Target, a TlpA family protein disulfide reductase from Sphaerotilaceae: MDGGRWSLAPARGRPVLLNFWASWCEPCRAEMPSLELLAERHAAAGLEVLAVNFRETDAAIRRFLGVMPVSLPILRDADGGAAKAFGVRMFPTTVAIGRDGRVAWSAVGEADWTGALTRPWIAALLAG

Starting binder, a nanobody: EVQLVESGGGLVQAGGSLRLSCVASGILVRDHALAWYRQPPGNERDWVATIKKNLIGSADSVKGRFTVSRDNAKNTLYLQMNSLEPEDTATYYCWDENTEIWGQGTLVTVSS

The two are predicted to dock like this:
Amino acid sequence: MDGGRWSLAPARGRPVLLNFWASWCEPCRAEMPSLELLAERHAAAGLEVLAVNFRETDAAIRRFLGVMPVSLPILRDADGGAAKAFGVRMFPTTVAIGRDGRVAWSAVGEADWTGALTRPWIAALLAG
Amino acid sequence: EVQLVESGGGLVQAGGSLRLSCVASGILVRDHALAWYRQPPGNERDWVATIKKNLIGSADSVKGRFTVSRDNAKNTLYLQMNSLEPEDTATYYCWDENTEIWGQGTLVTVSS
Repeated sequence: MDGGRWSLAPARGRPVLLNFWASWCEPCRAEMPSLELLAERHAAAGLEVLAVNFRETDAAIRRFLGVMPVSLPILRDADGGAAKAFGVRMFPTTVAIGRDGRVAWSAVGEADWTGALTRPWIAALLAG
Repeated sequence: EVQLVESGGGLVQAGGSLRLSCVASGILVRDHALAWYRQPPGNERDWVATIKKNLIGSADSVKGRFTVSRDNAKNTLYLQMNSLEPEDTATYYCWDENTEIWGQGTLVTVSS
């Protein structure tokens, strides 16, 4: 588990999904498996999927991961600054950042990230 | 037979607001993934926003200005467009992902 600060600079040139979540958020937990599969399917295309935890401690996150392991890199938004910067007001929220470093789209609410609905959103992100 | 009928387009000054409607028949909007697309003059059709149950996705270009919603009792999908800019000029289409049916479109023209 990566509890440190994070930056988008290392991800320049790669499409990124930021998934904003918290351990108390059931819809966030429900969509995690499909996010993990999405990340696996598109790793060769350079897609990076990051699970950004909203304002929880390292201990709380580790306790949750002991019950529900998550394979995605986990970043902490300890002060809520990243959520504020991206206009995230509800969880889960997924923010897609294109290869140019600009936000391409966002999704509010639980999704099936391997399903037909989100497929064109992912394809557009990967193309860009 | 599935039909999607858009309305509410028109000429509006920059900074103004419009609400587009898409009345559905042959489907229940509560059960389908529905989207708004737009086609600016001389350009390709661009995705604007999608709604399915509690999931809402939207293009960043309209974030904070456009809101997709639905009224299940009226079987209608809405797009509320605020702070309109000339770049929002386009024909706006309603689309049902489940049936892949398009509406015929409604023209929005935003003048400076």

The site centers on a target strand, Ala104 to Val108, with nearby loops and helical residues including Phe86, Leu117 and Trp121. The nanobody approaches it mainly through CDR2 and the adjoining framework. Numbering is sequential along each chain, not by an antibody scheme.

All structures and outcomes here are model predictions, not experimental measurements. Each variant carries one binder substitution and is compared with the working design, the best so far.

## Variant 1: p.Ile56Leu

True or false: p.Ile56Leu and the working design are predicted to bind about equally?

Prediction: False; the variant binds worse. Binder Ile56, in CDR2, forms a backbone-to-backbone hydrogen bond with target Val108. Leucine has the same backbone groups, yet the model cannot place this variant confidently, which suggests that side-chain shape matters too.

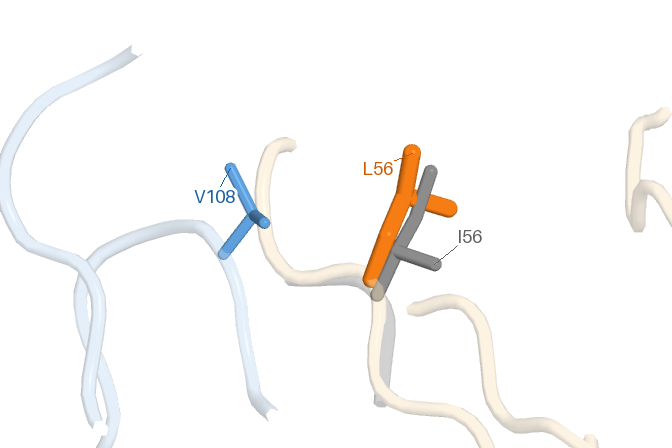
p.Ile56Leu near target Val108, with the old side chain gray, the new one orange and target residues blue. The close-ups each come from a single predicted structure, whose polar contacts are dashed; the text goes by what most predictions agree on, which may be fewer bonds.

## Variant 2: p.Ile56Val

Weaker or stronger in the model: the binder with p.Ile56Val?

Prediction: Weaker. Valine keeps isoleucine's branching next to the backbone but is one carbon smaller. Its pose against target Val108 is uncertain, so branching alone appears insufficient.

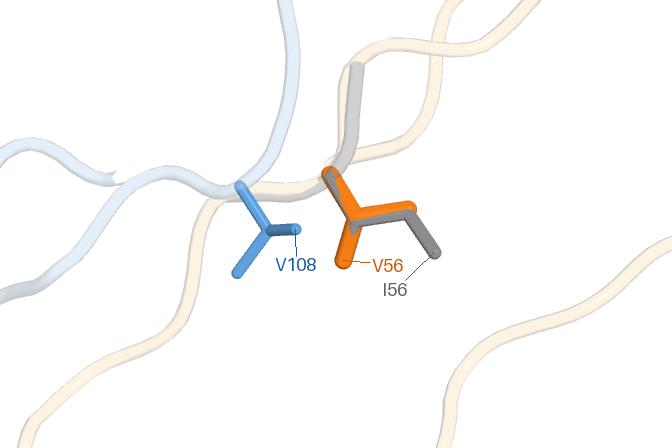
p.Ile56Val beside target Val108.

## Variant 3: p.Leu55Asp

Is the predicted effect of p.Leu55Asp on affinity enhancing, neutral or detrimental?

Prediction: Detrimental. Binder Leu55, in CDR2, rests against target Gly109, Ala111 and Trp121. No reliable pose emerges with aspartate, plausibly because a charged group is costly to bury on this nonpolar patch.

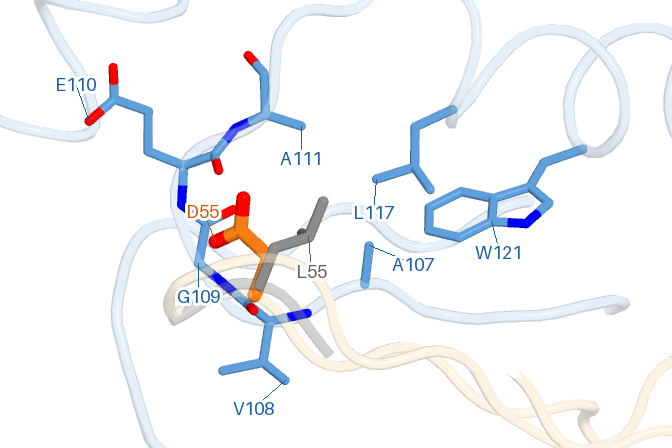
p.Leu55Asp laid onto the earlier design's pose, with target Ala107 to Ala111, Leu117 and Trp121.

## Variant 4: p.Gly57Pro

Does p.Gly57Pro retain less predicted affinity than the working design?

Prediction: Yes, it retains less. Binder Gly57, in CDR2, only grazes target Ser106, Ala107 and Trp121, but it lies between two residues that hydrogen-bond to the target strand. Proline leaves the pose unresolved, and its rigid ring may distort that pairing.

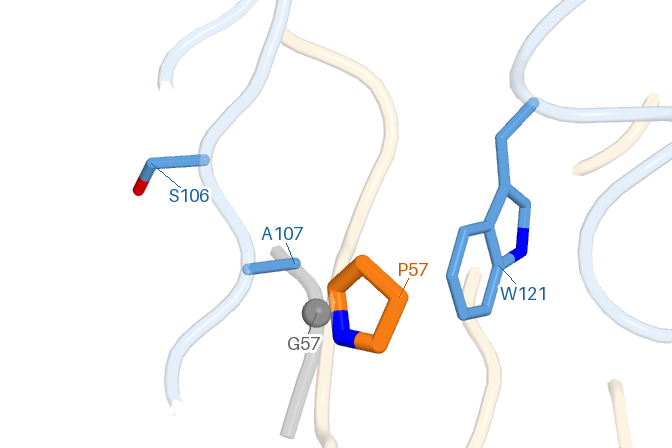
p.Gly57Pro with target Ser106, Ala107 and Trp121.

## Variant 5: p.Gly57Thr

True or false: p.Gly57Thr leaves predicted binding about the same?

Prediction: False; the variant binds worse. Threonine generally suits strands, but here it yields no dependable placement. Its branched, partly polar side chain may fit poorly beside target Ala107 and Trp121.

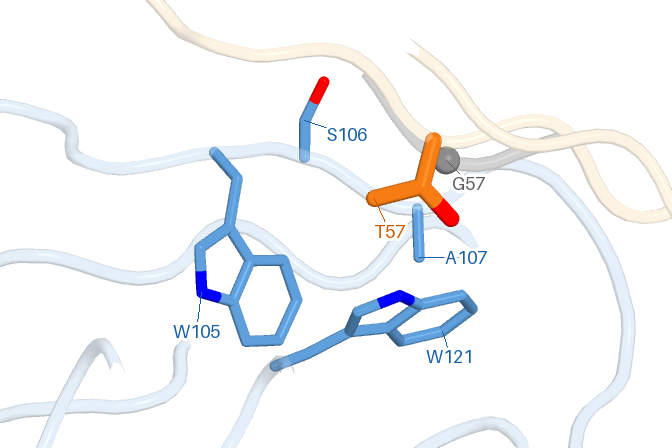
p.Gly57Thr with target Trp105 to Ala107 and Trp121.

## Variant 6: p.Ser58Asp

Is the binder with p.Ser58Asp expected to be weaker or stronger?

Prediction: Weaker. Binder Ser58, in CDR2, pairs its backbone with that of target Ser106. With aspartate the pose becomes uncertain. Aspartate is charged and a poor strand former, and either property could unsettle the pairing.

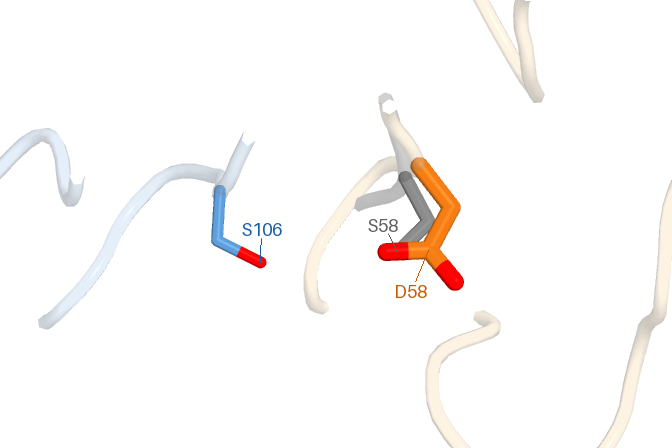
p.Ser58Asp opposite target Ser106.

## Variant 7: p.Asn54Lys

How does the model classify p.Asn54Lys: enhancing, neutral or detrimental?

Prediction: Enhancing. At this CDR2 position, asparagine and lysine both merely brush target Val108 and Gly109. Elsewhere, binder Glu97 loses its packing against target Leu117. These contacts do not explain the gain. The working design now carries Lys54.

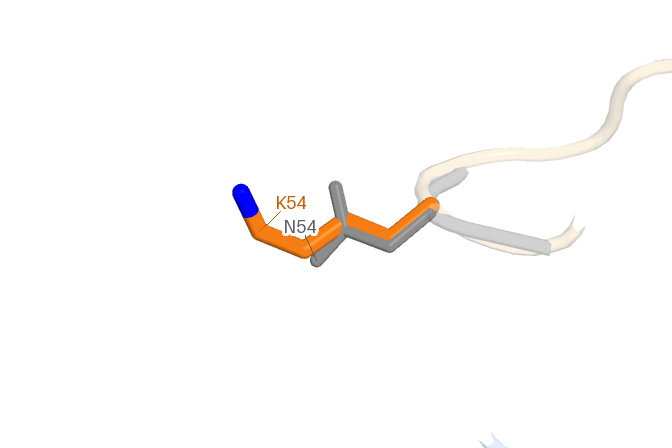
p.Asn54Lys, with no target residue close enough to be drawn.

## Variant 8: p.Ile56Leu

With Lys54 in place, does p.Ile56Leu retain less predicted affinity than the working design?

Prediction: Yes, far less. The backbone bond from binder Ile56 to target Val108 again gives way to an uncertain pose. Lys54 does not appear to make leucine's different branching acceptable.

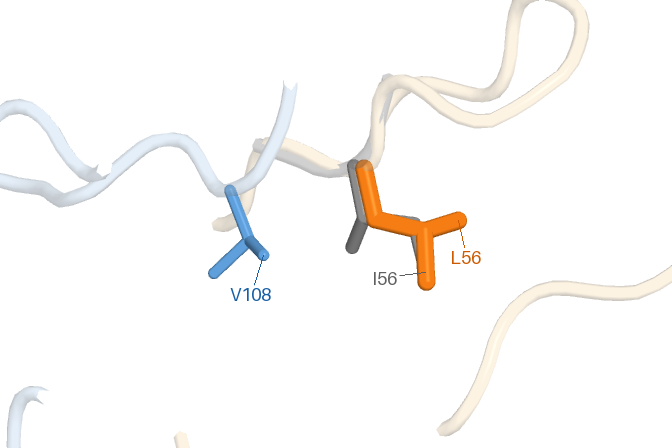
p.Ile56Leu next to target Val108.

## Variant 9: p.Ile56Trp

True or false: p.Ile56Trp and the working design bind about equally in the model?

Prediction: False; the variant binds far worse. Tryptophan offers more hydrophobic surface than isoleucine, but the complex cannot be modelled with confidence. Its broad ring may be hard to accommodate while the backbone pairs with target Val108.

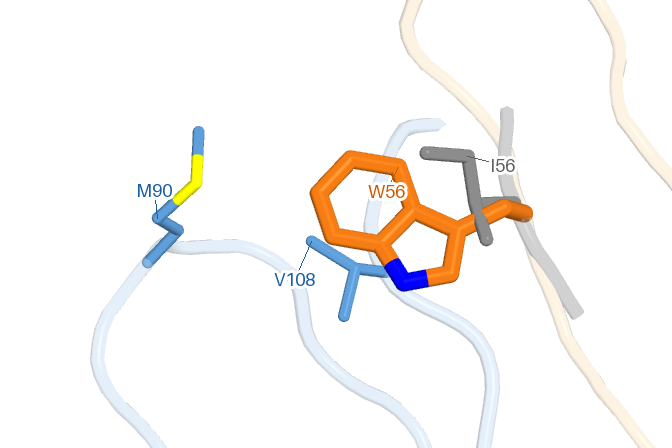
p.Ile56Trp with target Met90 and Val108.

## Variant 10: p.Ser58Glu

Weaker or stronger, as computed: the binder with p.Ser58Glu?

Prediction: Much weaker. Glutamate reaches farther than aspartate and suits strands better, yet it too gives no trustworthy pose. Negative charge may be unwelcome opposite target Ser106.

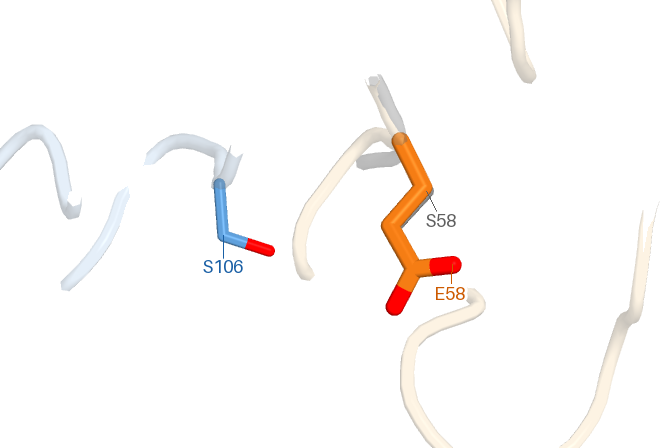
p.Ser58Glu opposite target Ser106.

## Variant 11: p.Gly57Thr

Alongside Lys54, is p.Gly57Thr predicted to be enhancing, neutral or detrimental?

Prediction: Strongly detrimental. Glycine's light contact with target Ser106, Ala107 and Trp121 is again replaced by an unresolved pose. The same direction in two backgrounds points to a local misfit.

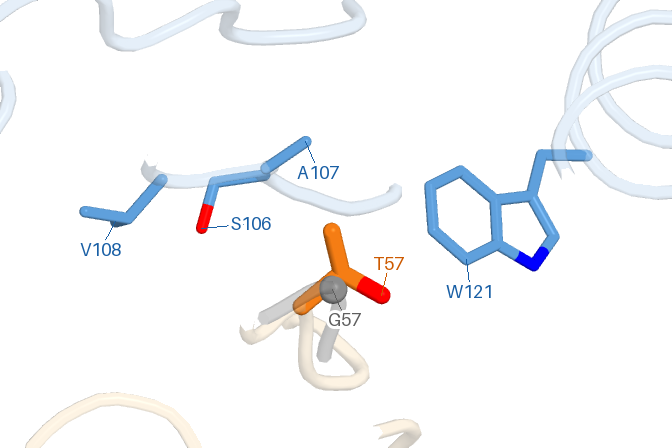
p.Gly57Thr laid onto the earlier design's pose, with target Ser106 to Val108 and Trp121.

## Variant 12: p.Ser58Gly

Is p.Ser58Gly expected to retain less affinity than the working design?

Prediction: Yes, it retains less. Glycine adds neither charge nor bulk, yet the pairing with target Ser106 is no longer confidently modelled. Charge therefore cannot explain every loss here. Serine may steady the backbone in a way that flexible glycine does not.

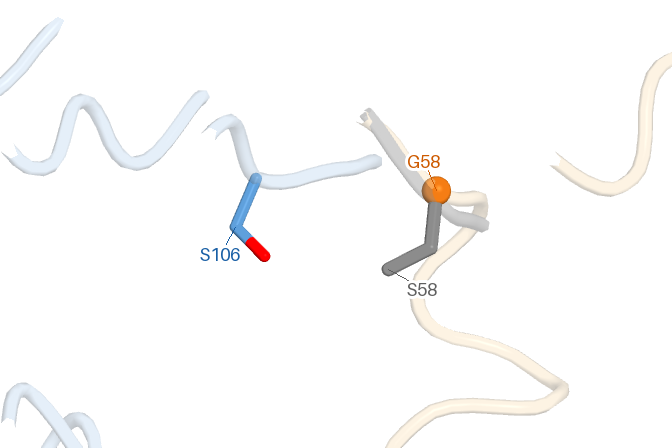
p.Ser58Gly opposite target Ser106.

## Variant 13: p.Ile56Tyr

True or false: p.Ile56Tyr roughly matches the working design in predicted binding?

Prediction: False; the variant binds far worse. Like tryptophan, tyrosine leaves the binder without a reliable placement. Smaller, differently branched and aromatic residues have all lost ground, suggesting that isoleucine's particular shape supports the bond to target Val108.

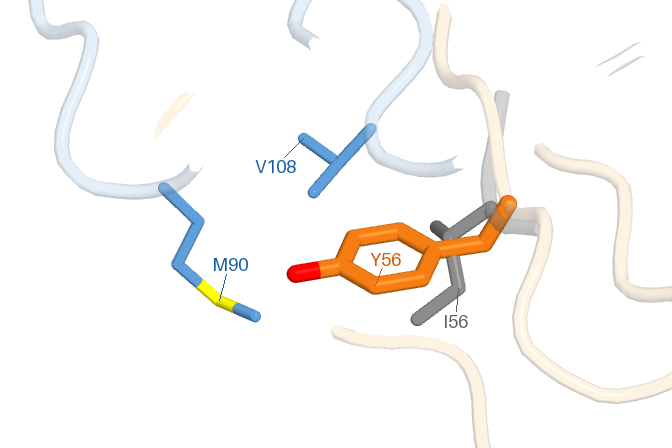
p.Ile56Tyr with target Met90 and Val108.

## Variant 14: p.Glu97His

Does the model make the binder with p.Glu97His weaker or stronger?

Prediction: Much stronger. Binder Glu97, in CDR3, has only glancing contact with target Ala116 and Leu117. Histidine packs against Leu117, and binder Ala33, in CDR1, gains contact with the same leucine. A largely neutral ring probably suits this nonpolar surface better than a carboxylate. His97 joins the working design.

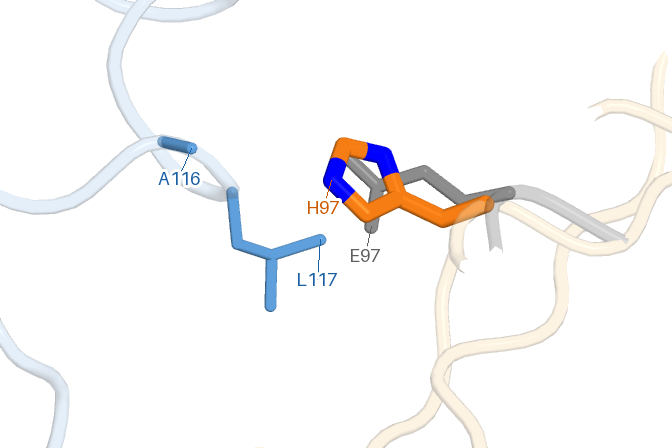
p.Glu97His with target Ala116 and Leu117.

## Variant 15: p.Ala59Val

Enhancing, neutral or detrimental: what is the computed effect of p.Ala59Val?

Prediction: Enhancing. This CDR2 position makes only marginal contact with target Ala104 and Trp105, before and after, so no new contact accounts for the result. Valine favors strand conformations and might steady the paired segment. Val59 is carried forward.

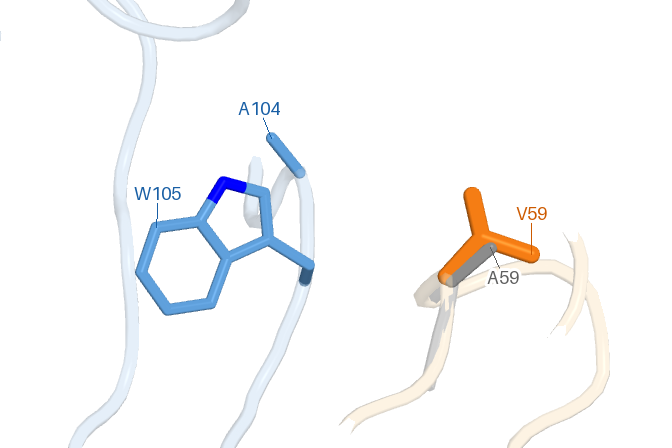
p.Ala59Val with target Ala104 and Trp105.

## Variant 16: p.Gly57Ala

Does p.Gly57Ala retain less modelled affinity than the working design?

Prediction: No, it holds more. Where glycine only skims the surface, alanine packs against target Ala107 and Trp121. The space seems to suit a methyl group but not proline or threonine, although those were tried in earlier backgrounds. The working design takes on Ala57.

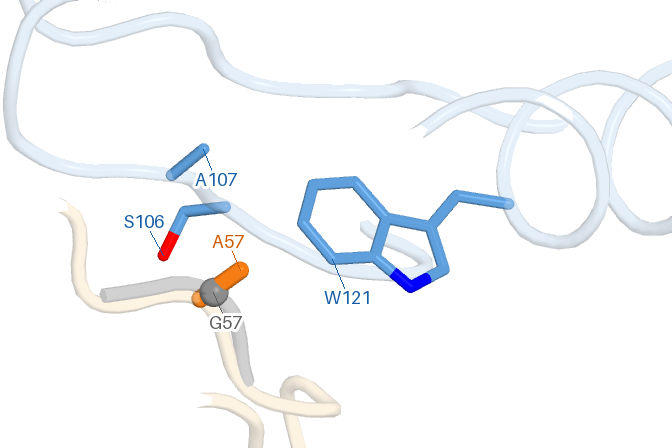
p.Gly57Ala with target Ser106, Ala107 and Trp121.

## Variant 17: p.Ala33Val

True or false: p.Ala33Val and the working design are expected to bind about equally?

Prediction: False; the variant binds far worse. Valine keeps alanine's contact with target Leu117, and binder Lys63 gains packing against target Gly87. However, binder His97 loses its packing against Leu117, so the larger side chain may crowd it away. Ala33 stays.

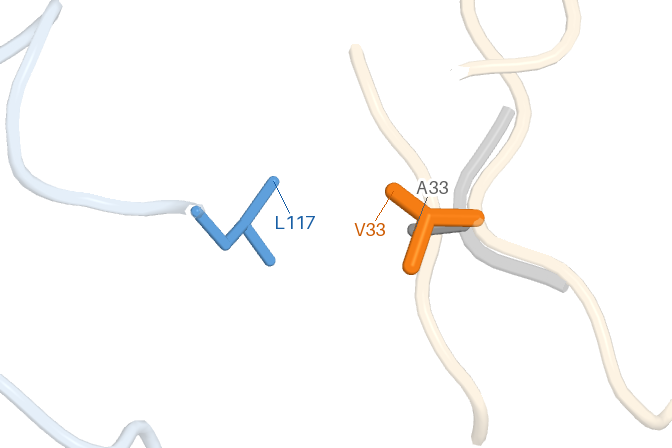
p.Ala33Val against target Leu117.

## Variant 18: p.Leu55Met

Weaker or stronger in the model: the binder with p.Leu55Met?

Prediction: Neither. Binder Leu55 at this stage packs against target Gly109 and Ala111. Methionine keeps Gly109 and trades Ala111 for Glu110 and Trp121, while binder Thr50 gains contact with target Leu117. The patch appears to accept either hydrophobic side chain, and the added contacts bring no clear benefit. Leu55 stays.

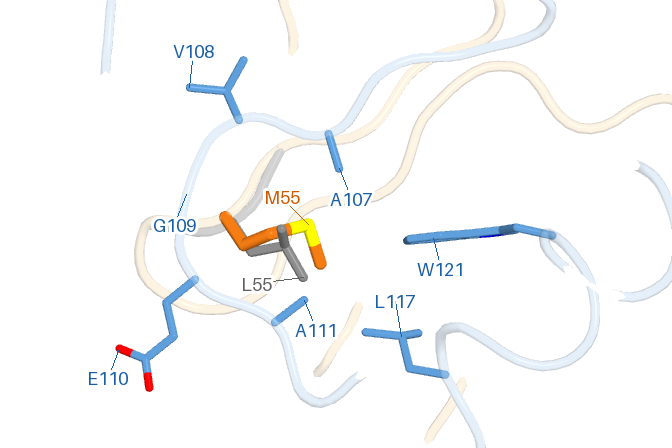
p.Leu55Met with target Ala107 to Ala111, Leu117 and Trp121.

## The resulting design

The best design overall carries p.Asn54Lys + p.Gly57Ala + p.Ala59Val + p.Glu97His. It is predicted to bind far better than the starting nanobody, with a confidently modelled interface.

Final sequence: EVQLVESGGGLVQAGGSLRLSCVASGILVRDHALAWYRQPPGNERDWVATIKKKLIASVDSVKGRFTVSRDNAKNTLYLQMNSLEPEDTATYYCWDHNTEIWGQGTLVTVSS

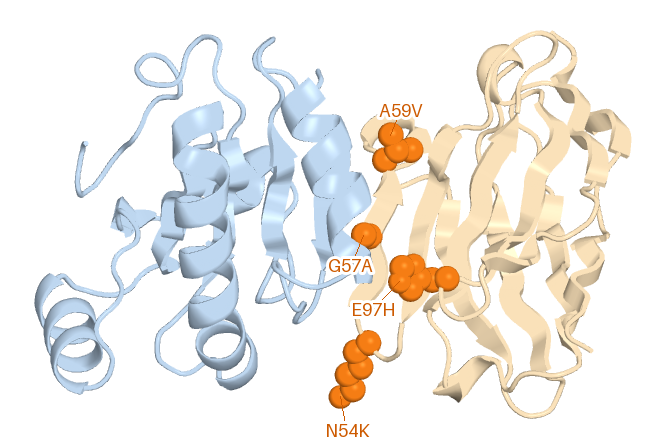
The whole final complex, with the target pale blue, the binder pale orange and side chains that differ from the start shown as orange spheres.

## What this target wants

The predictions favor a binder that runs along the target strand, with Ile56, Ser58 and Asp60 making backbone hydrogen bonds to target Val108, Ser106 and Ala104, respectively. They favor keeping isoleucine at 56 and serine at 58, since every replacement tried fares worse despite the bonds being made by backbone atoms.

Beside the strand, they favor closely fitted, mostly nonpolar packing. Binder Ala57 meets target Ala107 and Trp121, and leucine or methionine at 55 covers the loop around target Gly109. Binder His97 and a small Ala33 share target Leu117. Binder Lys54 and Val59 are also favored, for reasons the contacts leave open.

Other modelled contacts are never tested by substitution. Binder Trp47 lies against target Trp105 and Trp121, binder Thr50 against Trp121, and binder Lys52 against Leu117, while binder Lys63 hydrogen-bonds to the backbone of target Phe86.

On the binder, the predictions disfavor aspartate at 55, leucine, valine or large aromatics at 56, proline or threonine at 57, acidic residues or glycine at 58, and valine at 33.